# Side-chain swaps in a minibinder against a RidA family protein

The target is a RidA family protein from Euryarchaeota.

Target sequence: MTVVIHPKNMPDTVSRGYSQARIDKGHISISGMVGRVGEFKPVGADMTSQARQAFANIETILAEMDKNLSDISKVTSYLIEPRKHLQEYSDVWKEVFTEEPYPCHTLIGVHQLVQEAYLVEIDVEIASG

Starting binder sequence: MKNVKYNEEVKKEIIKAIKKLIKKIKFKAKQKVLEDFIEDLEKAKDDESFYNVLDIVKLNIENTFINYYKKKDEADEEAQKLLDLLKKYLS

All structures, and all judgments of whether a swap helps, harms or preserves binding, are computed rather than measured.

1. The first candidate changes binder asparagine 60 to tyrosine. The asparagine, in helix 3, rests against target Val37 and hydrogen-bonds to target Gln53. Predicted affinity decreases, and the starting design stays. The variant cannot be placed reliably on the target; possibly the aromatic ring is too large for the space the small amide occupies.

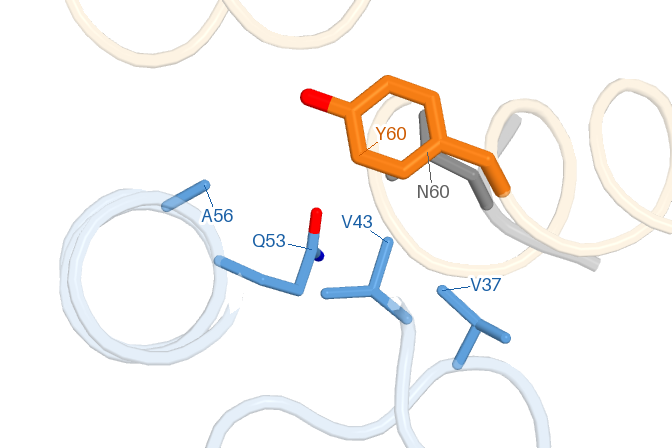
Binder asparagine 60 to tyrosine near target Val37, Val43, Gln53 and Ala56, with the old side chain gray, the new one orange and target residues blue. Dashes in these pictures mark polar contacts in a single prediction; only those that persist from model to model count as bonds in the text.

2. Three binder swaps come together: phenylalanine 27 to leucine, aspartate 55 to lysine and glutamate 62 to asparagine. Loop residue Phe27 touches target Glu59, Leu69 and Val96; in helix 3, Asp55 forms a salt bridge with target Lys41 and Glu62 a backbone hydrogen bond with target Asn9. The candidate underperforms in silico and is dropped. No dependable binding geometry emerges. Placing a positive charge beside target Lys41 is a plausible cause, but no swap is isolated.

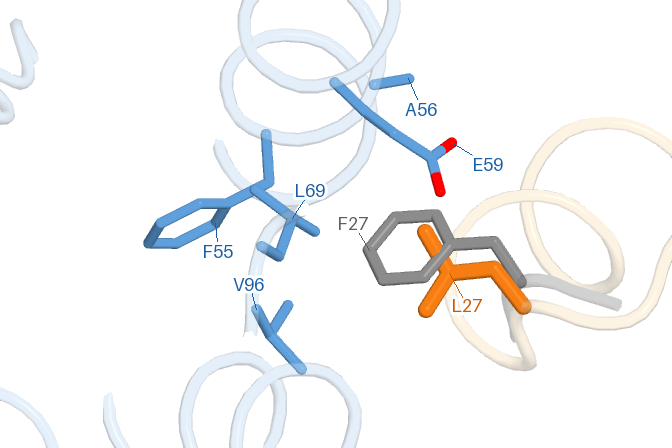
Binder phenylalanine 27 to leucine, with the variant overlaid on the earlier pose, near target Phe55, Ala56, Glu59, Leu69 and Val96.

3. In binder helix 2, the swap is lysine 32 to leucine. The lysine lies against target Arg52, which is also positively charged. Predicted affinity increases greatly, making this the best design so far. Leu32 touches both Arg52 and Glu95 of the target. Nearby, binder Phe27, Lys28 and Ala29 gain contacts, although Lys30 loses its salt bridge to target Glu59 and Asn63 its hydrogen bonds to target Arg36 and Asn57. Leucine probably removes charge repulsion while covering the nonpolar stems of the target side chains.

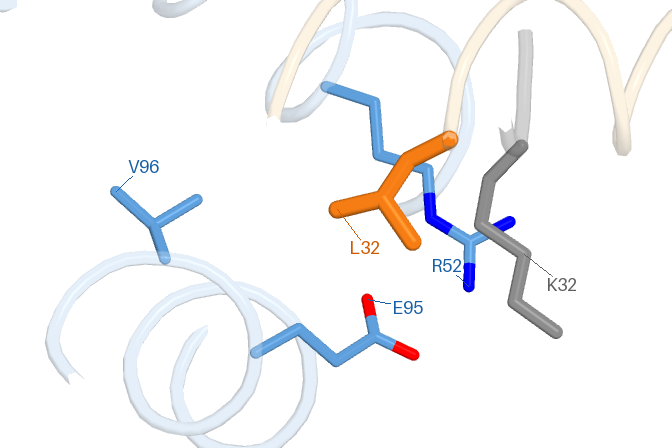
Binder lysine 32 to leucine, with target Arg52, Glu95 and Val96.

4. This candidate changes binder leucine 32 to arginine, replacing the side chain that meets target Arg52 and Glu95. It underperforms the best design so far by a wide margin in silico, so leucine stays. Its placement is too uncertain to assign contacts. Arginine could in principle pair with target Glu95, but, as with lysine, repulsion from target Arg52 seems to dominate.

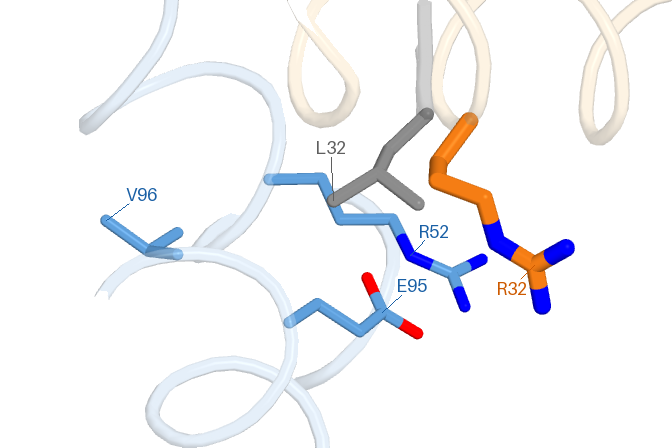
Binder leucine 32 to arginine, with target Arg52, Glu95 and Val96.

5. In binder helix 3, the swap is threonine 64 to asparagine. The threonine touches target Ala56 and makes a backbone hydrogen bond to target Thr60. A large increase in predicted affinity follows, and the swap is kept. Asn64 hydrogen-bonds to target Asn57 and Thr60, binder Asn63 gains bonds to target Arg36 and the Asn9 backbone, and binder Leu59 reaches target Gly38. The longer amide, both a donor and an acceptor, likely suits this polar patch and helps seat its neighbors.

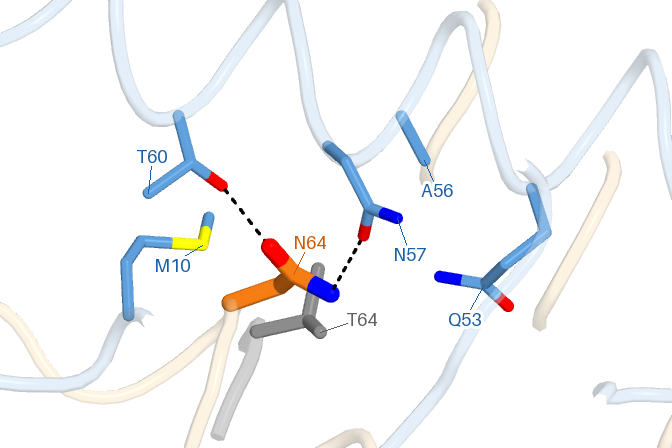
Binder threonine 64 to asparagine among target Met10, Gln53, Ala56, Asn57 and Thr60.

6. The binder receives asparagine 7 to aspartate, lysine 28 to isoleucine and phenylalanine 37 to histidine. Loop residue Asn7 has no lasting target contact; in helix 2, Lys28 makes a backbone hydrogen bond to target Glu59 and Phe37 leans on target Val43. The candidate outperforms the best design so far in silico, and all three swaps carry forward. Asp7 still lacks a steady partner, Ile28 keeps the backbone bond, and His37 only grazes target Val43. These contacts do not explain the gain, and no single swap can be credited.

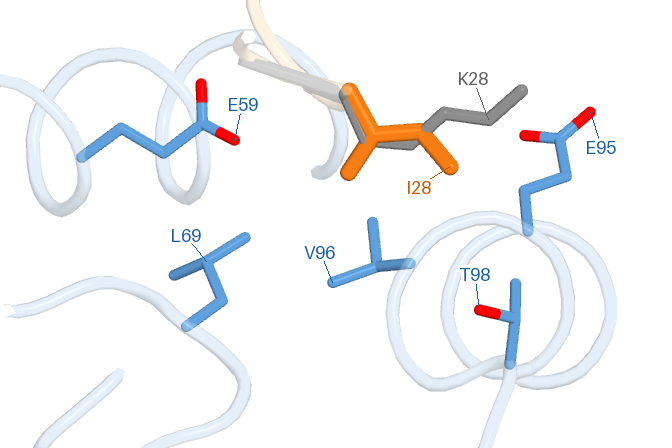
Binder lysine 28 to isoleucine near target Glu59, Leu69, Glu95, Val96 and Thr98.

7. Changing binder asparagine 60 to serine alters the side chain that meets target Val37 and hydrogen-bonds to target Gln53. Predicted affinity decreases, and asparagine is retained. Ser60 scarcely reaches either partner. Neighboring contacts rearrange, with binder Asn63 taking over from Asn64 in bonding to target Asn57. Serine is polar but appears too short to maintain the link to target Gln53.

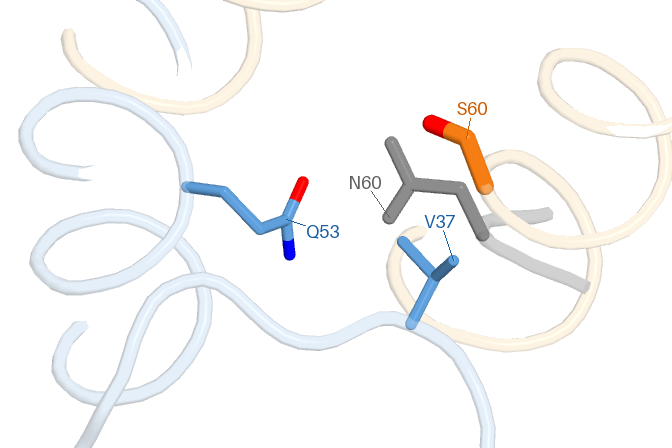
Binder asparagine 60 to serine, with target Val37 and Gln53.

8. This candidate combines binder valine 33 to alanine, isoleucine 56 to leucine and leucine 59 to isoleucine. Val33, in helix 2, sits against target Arg52, Gln53 and Ala56; in helix 3, Ile56 meets target Lys41 and Val43, and Leu59 meets target Val37 and Gly38. The combination underperforms in silico and is set aside. Ala33 only brushes its partners, Leu56 trades target Lys41 for Val37, and Ile59 loses target Gly38. A looser nonpolar fit may be responsible, though the three effects cannot be separated here.

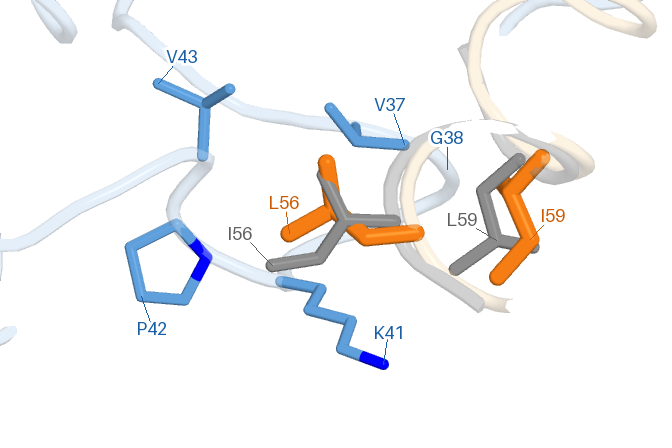
Binder isoleucine 56 to leucine and leucine 59 to isoleucine, beside target Val37, Gly38, Lys41, Pro42 and Val43.

9. Binder valine 33 to alanine now appears alone, at the position facing target Arg52, Gln53 and Ala56. Predicted affinity is essentially unchanged, and valine stays. Alanine makes only faint contact with those residues, while binder Asp36 gains a contact with target Ser49. Valine's extra bulk seems dispensable, which suggests that the loss in candidate 8 involves the swaps at 56 or 59, alone or in combination.

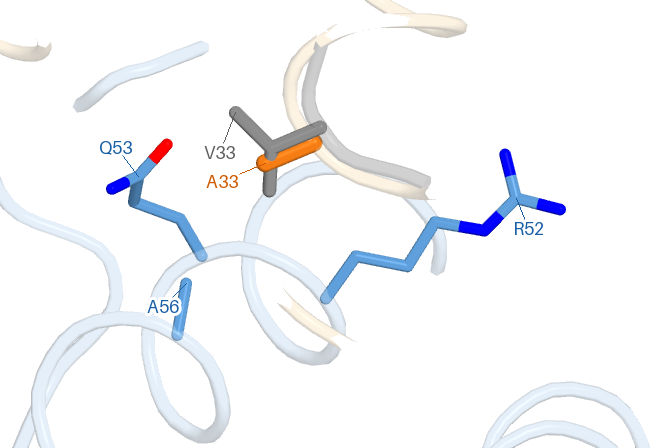
Binder valine 33 to alanine, with target Arg52, Gln53 and Ala56.

10. The binder swaps are lysine 30 to histidine, asparagine 60 to serine and tyrosine 68 to valine. Lys30, in helix 2, lies along target Ala56, Glu59 and Thr60, hydrogen-bonding to the latter two. Asn60 engages target Val37 and Gln53, and loop residue Tyr68 touches target Asn9. Predicted affinity decreases, and none is kept. His30 preserves the lysine's contacts and adds a bond to the target Ala56 backbone, Val68 moves to target Thr60, and Ser60 again falls short of its partners. Serine is the likeliest cause, since it is unfavorable alone.

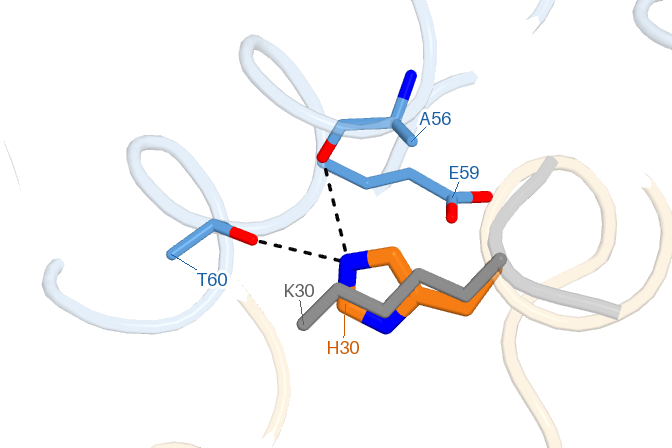
Binder lysine 30 to histidine, with target Ala56, Glu59 and Thr60.

11. On its own, binder tyrosine 68 to valine replaces the ring that rests on target Asn9. The candidate performs on a par with the best design so far in silico and is not adopted. Val68 contacts target Thr60 instead. This loop position apparently accepts either arrangement, consistent with serine driving the loss in candidate 10, although the effect of His30 remains unresolved.

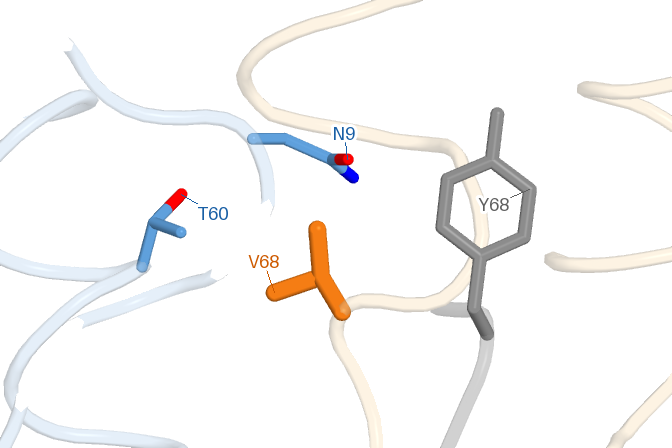
Binder tyrosine 68 to valine, with the old binder overlaid on the new pose, near target Asn9 and Thr60.

12. The next swap is binder phenylalanine 27 to glycine, in the loop before helix 2, where the ring now touches target Glu59 and Ala63. Predicted affinity holds about level, and phenylalanine remains. Gly27 hardly meets target Glu59, and binder Ala29 and Lys30 lose some packing. The contacts alone do not explain this tolerance; the ring may simply contribute little.

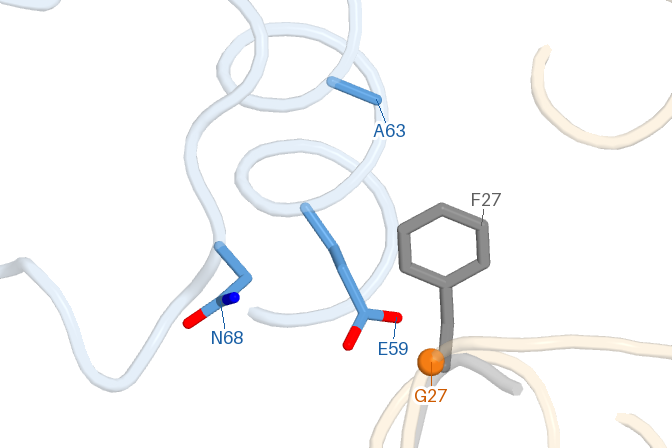
Binder phenylalanine 27 to glycine near target Glu59, Ala63 and Asn68.

13. In helix 3, the candidate changes binder asparagine 63 to threonine. The asparagine hydrogen-bonds to target Arg36 and to the backbones of target Asn9 and Gly38. The two designs perform comparably in silico, so asparagine stays. Thr63 keeps the Gly38 bond and touches target Met10, while binder Tyr68 bonds to target Asn9 and binder Ile56 reaches target Val37. These additions may offset the lost hydrogen bonds.

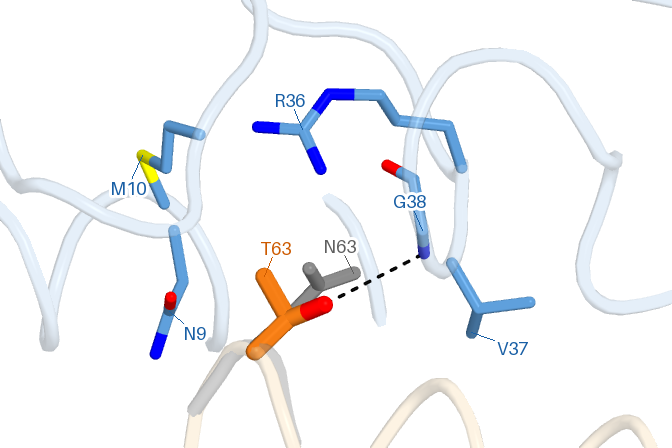
Binder asparagine 63 to threonine among target Asn9, Met10, Arg36, Val37 and Gly38.

14. This candidate joins binder leucine 32 to methionine, asparagine 60 to serine and tyrosine 68 to arginine. Leu32 contacts target Arg52 and Glu95, Asn60 target Val37 and Gln53, and Tyr68 target Asn9. Predicted affinity decreases sharply, and the swaps are discarded. Met32 keeps both partners, Ser60 is almost out of reach of its own, and Arg68 finds no stable contact. Binder Asn64 again loses its bond to target Asn57. Serine probably explains part of the drop; the larger loss than with serine alone suggests that methionine, arginine or the combination adds to it.

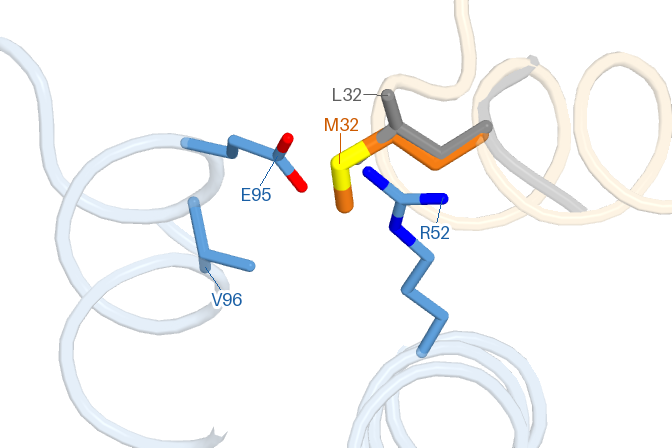
Binder leucine 32 to methionine, with target Arg52, Glu95 and Val96.

15. Binder isoleucine 56 to threonine puts a hydroxyl where the isoleucine lies against target Lys41 and Val43. There is no appreciable change in predicted affinity, and isoleucine is retained. Thr56 still touches target Val43 and now hydrogen-bonds to target Lys41, as does binder Asn52. Polar contacts with the lysine plausibly compensate for the smaller nonpolar surface.

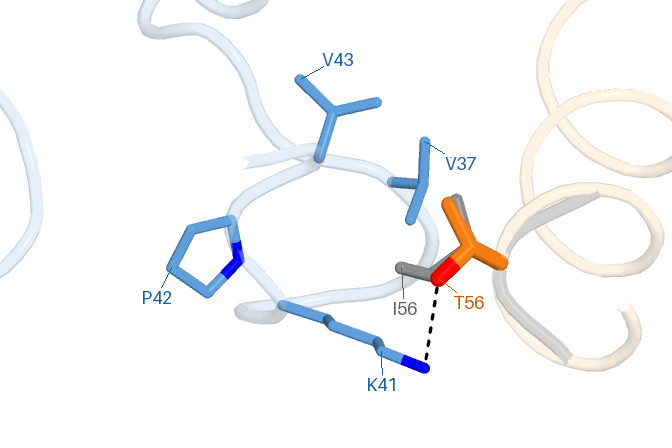
Binder isoleucine 56 to threonine beside target Val37, Lys41, Pro42 and Val43.

16. In the loop after helix 3, the swap is binder lysine 70 to arginine. The lysine forms a salt bridge with target Asp66 and a hydrogen bond to the target Ala63 backbone. In silico the candidate roughly matches the best design so far, which stands. Arg70 keeps the salt bridge but not the backbone bond, suggesting that either positive side chain serves here.

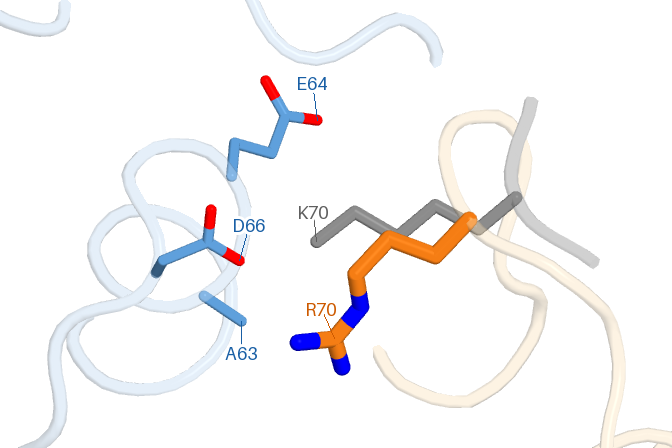
Binder lysine 70 to arginine, with target Ala63, Glu64 and Asp66.

The best design overall is candidate 6, which far outperforms the start in silico and has a confidently predicted interface. It carries asparagine 7 to aspartate, lysine 28 to isoleucine, lysine 32 to leucine, phenylalanine 37 to histidine and threonine 64 to asparagine.

Final binder sequence: MKNVKYDEEVKKEIIKAIKKLIKKIKFIAKQLVLEDHIEDLEKAKDDESFYNVLDIVKLNIENNFINYYKKKDEADEEAQKLLDLLKKYLS

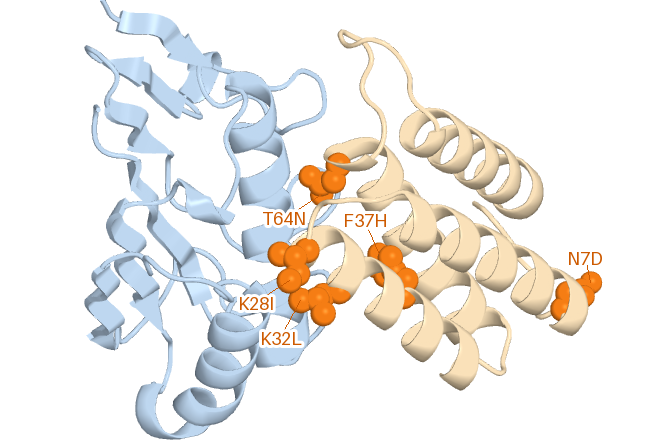
The whole final complex, with the target pale blue, the binder pale orange and side chains that differ from the start as orange spheres.

The predictions favor an interface carried by binder helices 2 and 3, with the clearest preferences at three positions. Position 32 favors an uncharged, nonpolar leucine against target Arg52 and Glu95. Position 64 favors asparagine, bonding to target Asn57 and Thr60, and position 60 favors an asparagine that reaches target Gln53. Around these, the modelled binder sets Lys30 along target Ala56, Glu59 and Thr60, places Leu59 on target Val37 and Gly38, and pairs Asp36, Asp55 and Lys70 with target Arg52, Lys41 and Asp66, respectively, although the need for these contacts is not individually established.

Taken singly, glycine at binder position 27, alanine at 33, threonine at 56 or 63, valine at 68 and arginine at 70 leave predicted affinity about the same. The predictions argue against a positive charge at 32 and against either a bulky tyrosine or a short serine at 60. With less certainty, because the swaps occur only in groups, they also discourage reversing the charge at 55 and exchanging the isoleucine and leucine at 56 and 59.